Shaping a nanobody against ClpS

A methionine sits at the start of a helix on ClpS, with an acidic loop just before it and a second helix nearby bearing a histidine and a tyrosine. That patch was the site for this nanobody. The target, the ATP-dependent Clp protease adapter protein ClpS from Gammaproteobacteria, delivers proteins with destabilizing N-terminal residues to the ClpAP protease.

The target sequence: MGKTSDRLDEQHLAEEQVKDAVRPPSMYKVILINDDYTPMEFVIDVLQKFFSYDVERATQLMLRVHYQGKAVCGIYTAEVAETKAVHVNRYARENEHPLLCTLEKA

The starting nanobody: EVQLVESGGGLVQPGRSLTLSCAASGFTVSDYAMGWYRQAPGKQRELVAAIIRGVTLYADSVKGRFTISRDNAKNSIYLQMNSLRPEDTALYYCARSRIMNRRGPDVWGQGTQVTVSS

The two are predicted to dock like this:
């Protein structure tokens, strides 16, 4: 078990219906979508900056976005995935690029 | 003058191999995204393989059978095609794409025909 102390604190005698088994969190794909305007170098930068890819892997994913229309950049819990998508989209707009980062339940 | 010249096409039997070559002039291949495309009769032109800075991408239909490579000293790119199938029959084009945007290729070669037939 070893489930955390936070869970023990939150298991205040619930009633209910119980959630006696630890349920894995819902996971979401963070996806970049191709467009005709965002430079290839900017997509590589995004992948390195927000997803921690090295330059070779970031370039491979950028090629997938460019030639195949989209690419999964990572799979995360809902909160982390949403944060990454928000940050990527904000960064793109700050640099005046239309690059779109979306979520899809895994 | 910017040019791409393909060579190496021909008629081959299924299961055999061919190597396509693309010689570039008027620009340095390492400064661009380079690709091989193909167009079969009655079909749209499709990407076969792409390379930028040594990183490659392949269409699913050719992955594991085809290999794109670049030789900077010869300012050329190549497509090694192994285990050829009749479905690979097409006119093959070398193409250059700028990295400052993601619009399609801005320079095309004339194409080289590959025919895979018994």
């Amino acid at each position: 078990m070893g489930k955390t102390s936070d869970r023990l604190d939150e298991q205040h005698l619930a009633e209910e219906q119980v959630k006696d088994a630890v349920r894995p969190p819902s996971m979401y794909k963070v996806i970049l979508i191709n467009d005709d305007y965002t430079p290839m170098e900017f997509v590589i930068d995004v992948l390195q900056k927000f997803f921690s890819y090295d330059v070779e892997r970031a370039t491979q994913l950028m090629l997938r976005v460019h030639y195949q229309g989209k690419a999964v950049c990572g799979i995360y819990t809902a909160e982390v995935a949403e944060t990454k998508a928000v940050h990527v989209n904000r960064y793109a707009r700050e640099n005046e690029h239309p690059l779109l980062c979306t979520l899809e339940k895994a | 003058e910017v040019q791409l010249v393909e060579s190496g096409g021909g008629l081959v039997q299924p299961g055999r191999s061919l190597t396509l070559s693309c010689a570039a002039s008027g620009f340095t291949v390492s400064d661009y995204a380079m690709g091989w495309y193909r167009q079969a009769p009655g079909k749209q032109r499709e990407l076969v393989a792409a390379i930028i800075r040594g990183v490659t991408l392949y269409a699913d239909s050719v992955k594991g059978r085809f290999t794109i490579s670049r030789d900077n000293a010869k300012n050329s790119i190549y497509l090694q095609m192994n285990s050829l199938r009749p479905e690979d029959t097409a006119l093959y084009y070398c193409a250059r794409s700028r990295i400052m945007n993601r619009r399609g290729p801005d320079v095309w070669g004339q194409g080289t025909q590959v025919t895979v037939s018994s």

Every structure and every change in binding described here was predicted, not measured. Residues are numbered sequentially along each chain, rather than by an antibody scheme. A script made each mutant from the best design so far, which we will call the incumbent, and each was judged against it.

We begin with L57V, in the binder's CDR2. In summary, the prediction was a large setback. The leucine had rested against L63, R64 and Y67 on the target's helix, and with valine no reliable pose emerged. Valine is shorter and branches close to the backbone, so it may have been unable to span that surface. The starting design stayed.

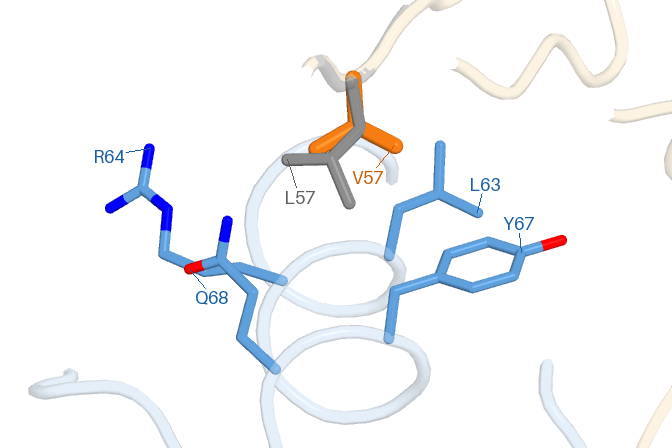
The L57V change, with the old side chain in gray, the new one in orange, and target residues L63, R64, Y67 and Q68 in blue. Only one of the repeated predictions is pictured each time, with dashes for its possible hydrogen bonds; the text goes by what most predictions agree on, which may be fewer bonds.

The binder with I52Y in CDR2 and N101G in CDR3 was expected to bind far more avidly than the incumbent. Isoleucine had touched only the target's L63. Tyrosine also reached I44, T59 and M62 and hydrogen-bonded to E41, as suits a ring with a polar tip. Where asparagine had grazed the target's loop, glycine made backbone hydrogen bonds to N34, D35 and H66. The pose shifted, with binder M100 settling against target T38 and M40 while binder I99 left M40. The credit could not be divided, and both changes were carried forward.

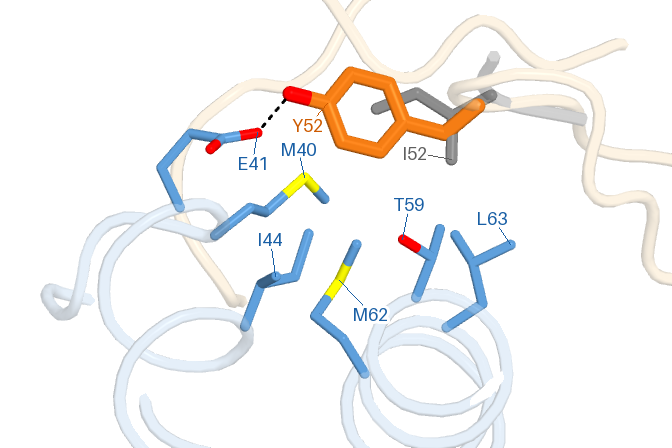
The I52Y change among target residues M40, E41, I44, T59, M62 and L63.

Next came the binder carrying R53N in CDR2 and G101V in CDR3, which underperformed the incumbent in predicted binding. The arginine had formed a salt bridge with the target's E41, which the shorter, neutral asparagine hardly reached. Valine gave up glycine's backbone bonds and only brushed target D36 and Y37. Either loss could have mattered, and neither change was kept.

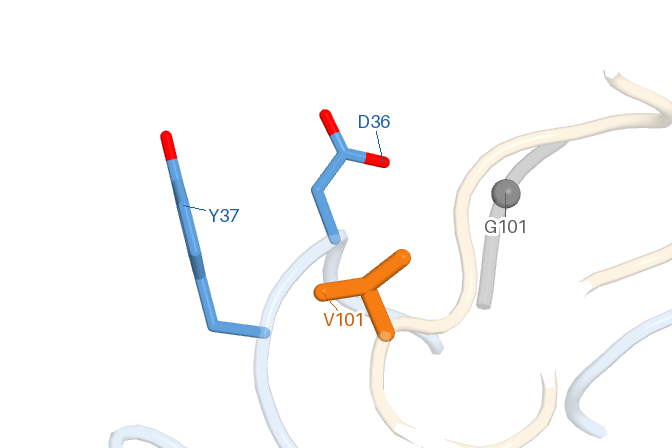
The G101V change near target D36 and Y37, with the old binder laid onto the new pose.

Mutant S97L, at the base of CDR3, was modelled as a severely compromised binder. Serine had sat against the target's M40, whereas leucine lay against Y67. The pose moved, and binder M100 lost its contacts with target T38 and M40. The likely reading was that a larger side chain could not fit here without disturbing the loop. Serine stayed.

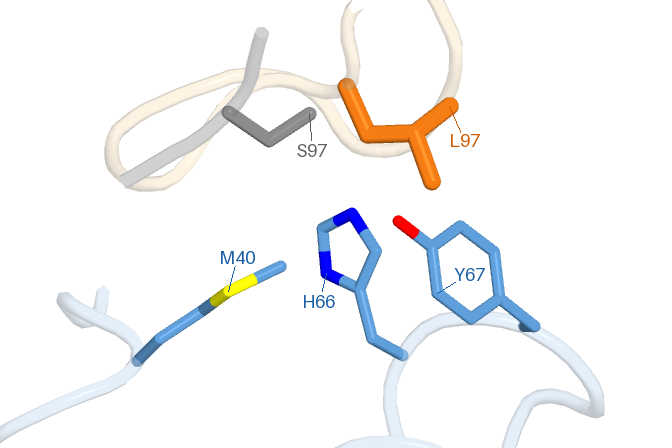
The S97L change beside target M40, H66 and Y67.

Given Y52N and R53W together in CDR2, the binder was predicted to bind far worse. The tyrosine had covered target I44, T59, M62 and L63, and both old residues had engaged E41. The mutant had no trustworthy pose, so there were no new contacts to read. Removing the ring at one position and the charge at the next was presumably too costly, and the pair was discarded.

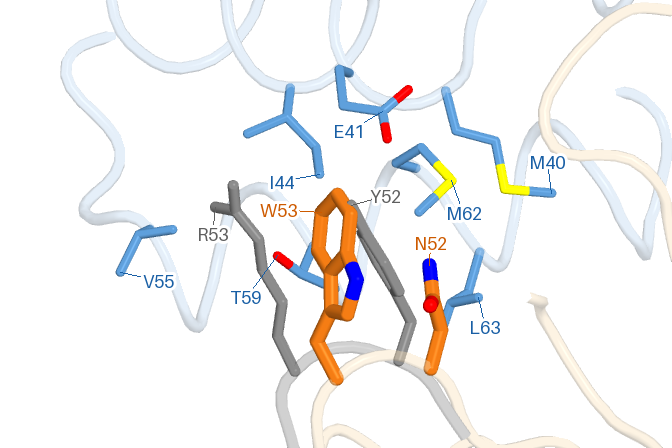
The Y52N and R53W changes with target residues including E41, I44, T59, M62 and L63.

In the mutant with L57D in CDR2 and R103S in CDR3, the computed hold on the target was much weaker. Aspartate kept contact with target L63 and gained a salt bridge to R64, but lost Y67. Serine replaced arginine's salt bridge and packing at target D36 with a hydrogen bond. The new ion pair apparently did not repay these losses, which agreed with the earlier suggestion that leucine's nonpolar reach mattered. The incumbent stood.

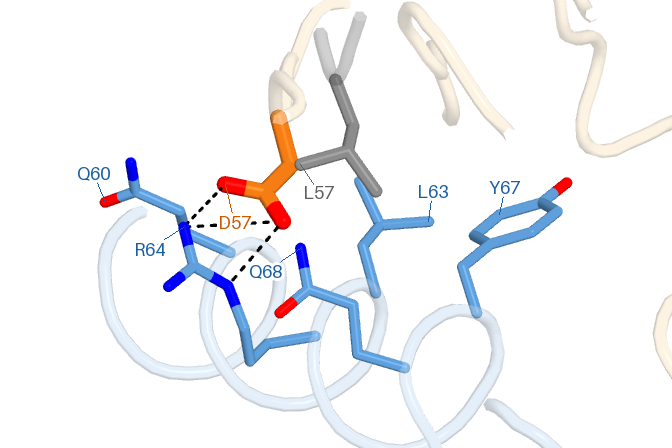
The L57D change against target Q60, L63, R64, Y67 and Q68.

For R98E with I99T, both in CDR3, the predicted verdict was neutral. The arginine's backbone had bonded to that of the target's M40. Glutamate scarcely touched M40, but threonine took over the bond and packed there, whereas isoleucine had lain on target Y37 and P39. Some contacts from binder Y52 and M100 also went. A backbone bond can pass between neighbors, which may explain the even result. The changes were not adopted.

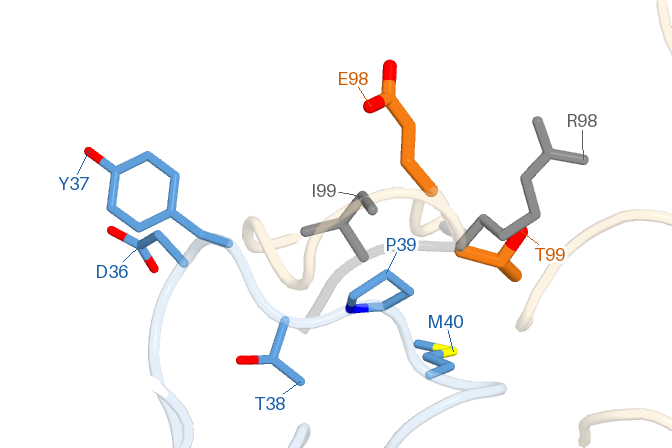
The I99T and R98E changes along target D36, Y37, T38, P39 and M40.

The binder with R53D alone, in CDR2, was expected to bind less avidly than the incumbent. Arginine had paired with the target's E41 and leaned on the target's V55, while aspartate made no lasting contact. This mutant isolated the position, and together with the asparagine result it suggested that a long, positive side chain suited the acidic partner. Arginine was retained.

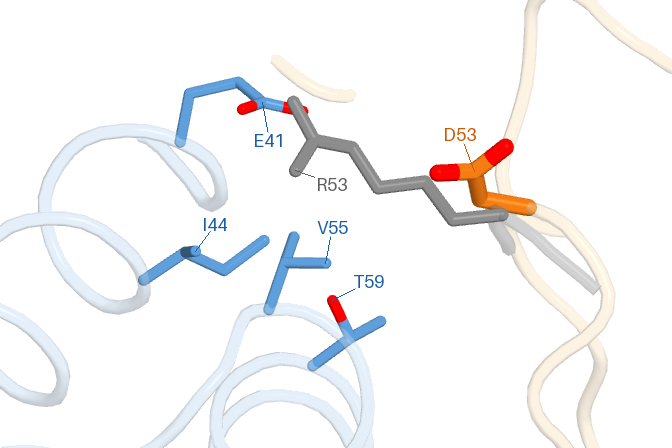
The R53D change near target E41, I44, V55 and T59.

Then came the binder carrying S97W and R98Y in CDR3, which fell far short of the incumbent in modelled binding. Tryptophan spread beyond serine's contact with target M40 to reach L63, H66 and Y67. But tyrosine lost arginine's backbone bond to M40, and binder M100 came away from target T38 and V43. As with leucine, bulk at position 97 may have unseated the loop, although the second change could have contributed. Both were dropped.

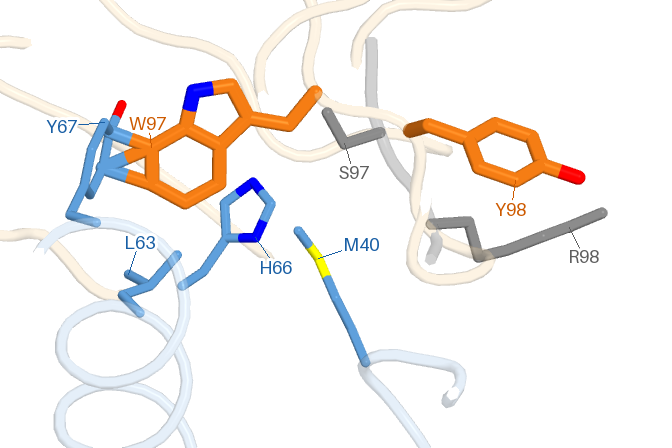
The S97W and R98Y changes beside target M40, L63, H66 and Y67.

The mutant combining V55T in CDR2 with R98M in CDR3 behaved, in the prediction, as a compromised binder. Threonine kept valine's contacts with target T59 and Q60 but lost E56, and methionine lacked arginine's backbone bond to target M40. Unlike the earlier glutamate mutant, this one had no neighbor picking up that bond. Either loss might have been responsible, and the incumbent remained.

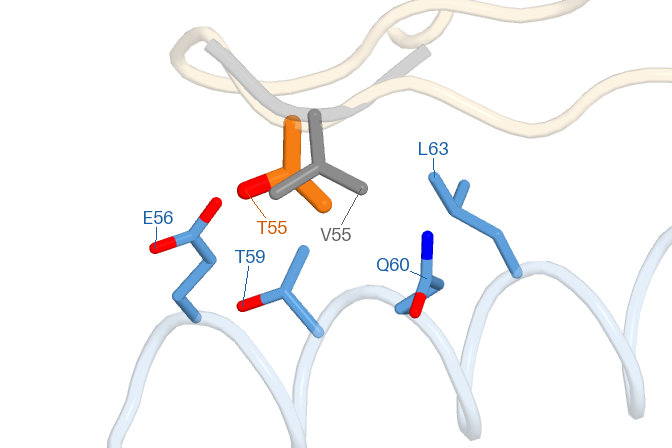
The V55T change against target E56, T59, Q60 and L63.

Given G101D in CDR3, the binder was predicted to bind about as well as before. Glycine's backbone bonds to target N34, D35 and H66 disappeared, and aspartate merely skimmed the loop. Meanwhile binder I99 regained its backbone bond and packing with target M40, and binder L57 reached target Q68. Those gains may have offset the losses. Glycine stayed, though it did not appear essential.

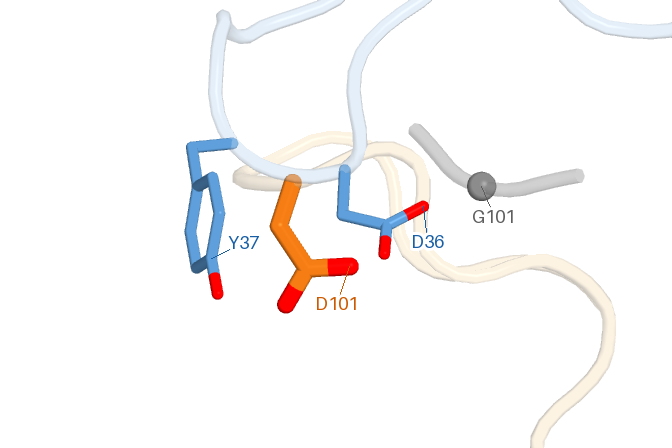
The G101D change near target D36 and Y37, with the old binder superimposed on the new pose.

In the R102M mutant, also in CDR3, the modelled hold on the target was stronger. In the incumbent, arginine had offered only a backbone bond to target D36. Methionine nestled among the target's N34, M40, V43, M62, V65 and H66, while its backbone bonded to N34, D36 and H66. A flexible, uncharged side chain plausibly suited this pocket, with its greasy lining and polar rim. Binder I99 also replaced binder M100 against target M40. This mutant became the incumbent.

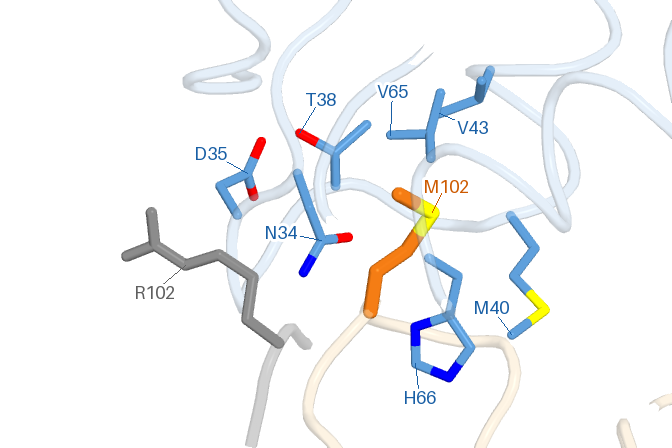
The R102M change among target N34, M40, V43, V65 and H66, with the old binder laid onto the new pose.

For S97H with M100W, both in CDR3, the computed result was a large setback. Histidine kept serine's hydrogen bond to target H66 and added packing on H66 and Y67. Tryptophan, like the methionine before it, only grazed target Y37 and P39. These contacts did not explain the drop, although once again a larger residue at position 97 accompanied a poor result. The pair was set aside.

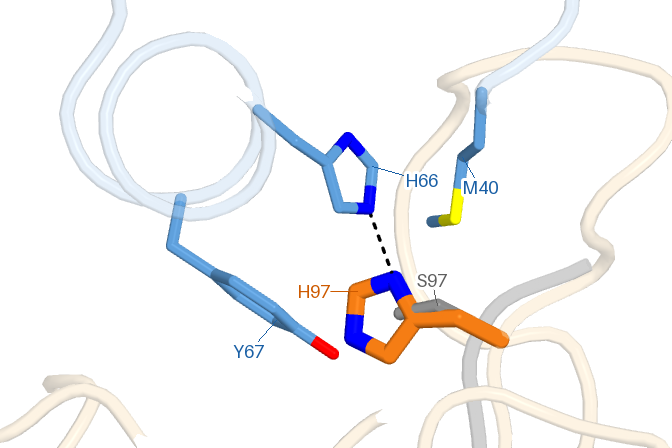
The S97H change beside target M40, H66 and Y67.

The binder with G104V in CDR3 was expected to bind less avidly than the incumbent. Glycine had lightly touched the target's H66, and valine found no steady partner. Binder S97 gained a hydrogen bond to target Y67, but binder M102 lost its backbone bond to target N34. Perhaps glycine's conformational freedom helped the loop seat the methionine. Glycine was kept.

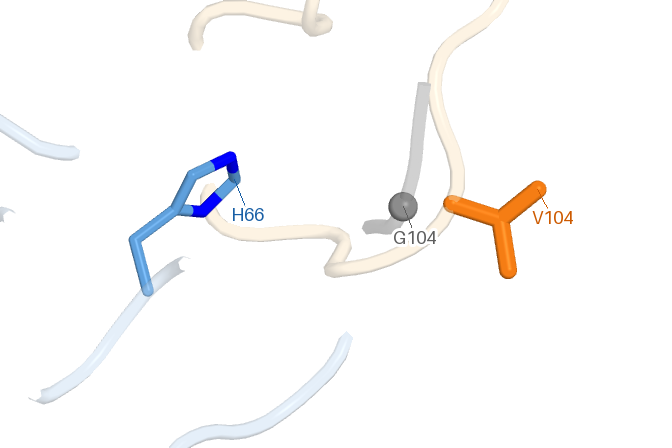
The G104V change near target H66.

Now consider the binder carrying M102D in CDR3, which greatly underperformed the incumbent in predicted binding. Aspartate retained the backbone bond to target D36 but lost all of methionine's packing, along with the bonds to N34 and H66. A short, charged group is costly to bury and was probably a poor match for a nonpolar pocket beside an acidic loop. Methionine stayed.

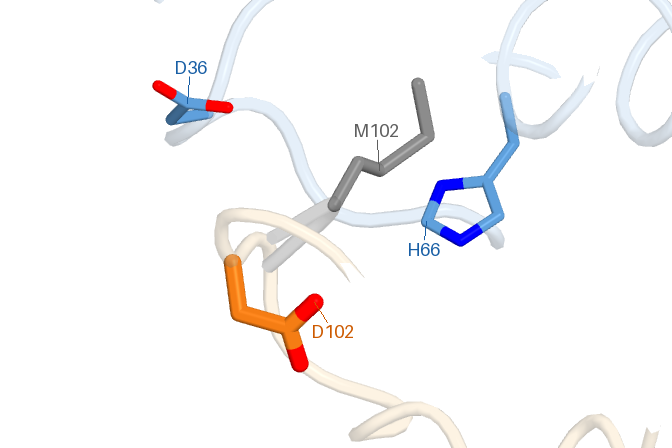
The M102D change with target D36 and H66, the old binder superimposed on the new pose.

The mutant with G35I in CDR1 and M102F in CDR3 was modelled as a badly compromised binder. Isoleucine pressed on the target's Y67, which glycine had barely reached. Phenylalanine kept much of methionine's packing but lost target V65 and the backbone bonds to N34 and H66. The rigid ring may have fitted poorly, or the isoleucine may have crowded Y67. The pair could not tell us which, and neither was kept.

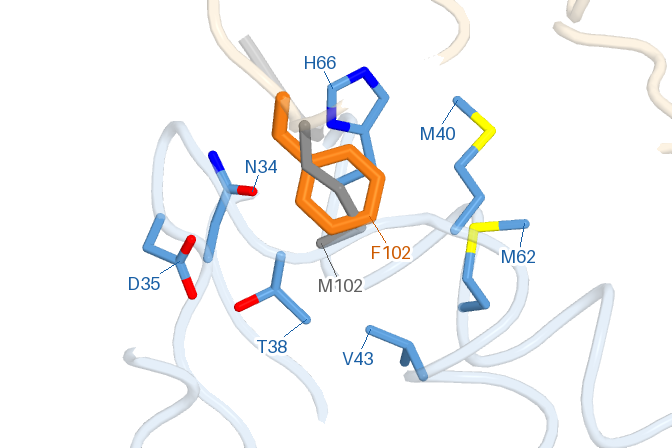
The M102F change among target residues including N34, D35, M40, V43, M62 and H66.

Given V55A in CDR2 and M102D in CDR3, the binder was predicted to bind far worse. Alanine still touched target T59 and Q60 but no longer E56. Aspartate lay against target N34 and H66 at the rim, without methionine's backbone bonds or its nonpolar contacts. Since M102D alone had already caused a large drop, this said little about alanine. The incumbent was unchanged.

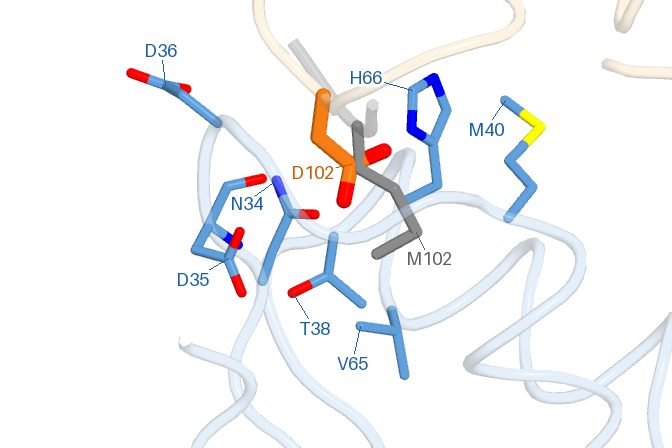
The M102D change with target residues including N34, D36, M40, V65 and H66.

In the mutant with I99P and M100W, both in CDR3, the predicted hold on the target was stronger. Proline preserved isoleucine's packing and backbone bond with target M40, and tryptophan, like methionine, only brushed target Y37 and P39. The gains lay elsewhere: binder Y52 reached target M40, and binder M102 and R103 added backbone bonds to target T38 and D36, respectively. Proline may have steadied the loop in a useful shape, but neither change was tested alone. Both were carried forward.

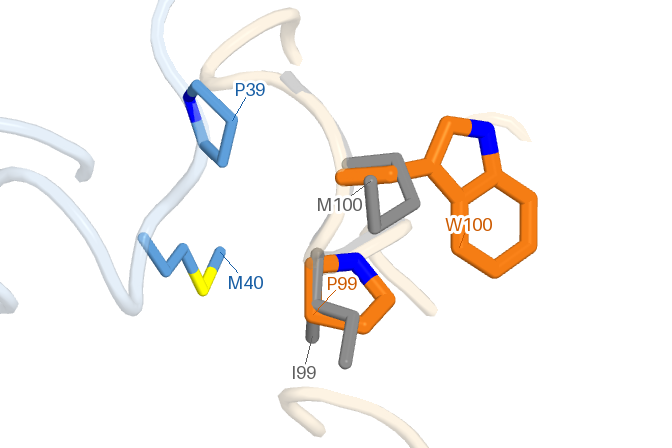
The I99P and M100W changes beside target P39 and M40.

That mutant was the best design overall. It carried I52Y, I99P, M100W, N101G and R102M, had a confidently modelled interface, and was predicted to bind far better than the starting nanobody.

The final sequence: EVQLVESGGGLVQPGRSLTLSCAASGFTVSDYAMGWYRQAPGKQRELVAAIYRGVTLYADSVKGRFTISRDNAKNSIYLQMNSLRPEDTALYYCARSRPWGMRGPDVWGQGTQVTVSS

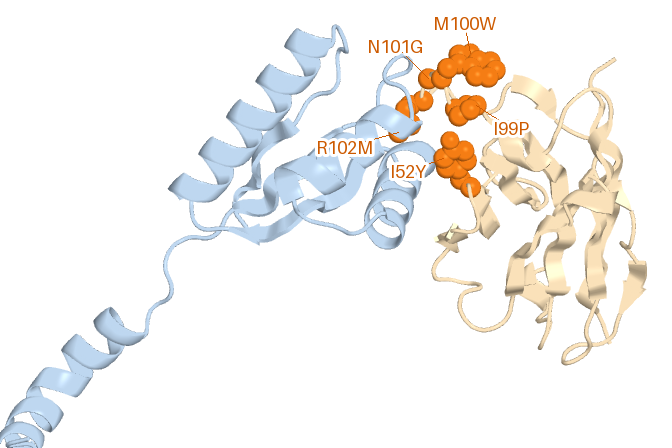
The whole final complex, with the target in pale blue, the binder in pale orange, and side chains that differ from the start as orange spheres.

So what did ClpS want from a binder? The predictions favored a flexible, nonpolar side chain at binder position 102, with methionine reaching target M40, V43, M62 and V65 while the surrounding backbone bonded to N34, D36, T38 and H66. Around that anchor they favored a small serine at 97, glycine at 104, and proline at 99 paired with tryptophan at 100. Position 101 tolerated aspartate as well as glycine when tested.

In CDR2, the predictions favored tyrosine at 52, though it was only ever changed alongside another residue, and arginine at 53, both engaging the target's E41. They also favored leucine at 57 across target L63, R64 and Y67, with the binder's Y37, L47 and A50 packing on that same tyrosine.

They argued against charge at binder position 102, bulk at 97, valine at 104, a shorter side chain at 57 and loss of the positive charge at 53. Extra contacts alone were a poor guide, since several mutants touched new parts of the target and were still predicted to bind far worse.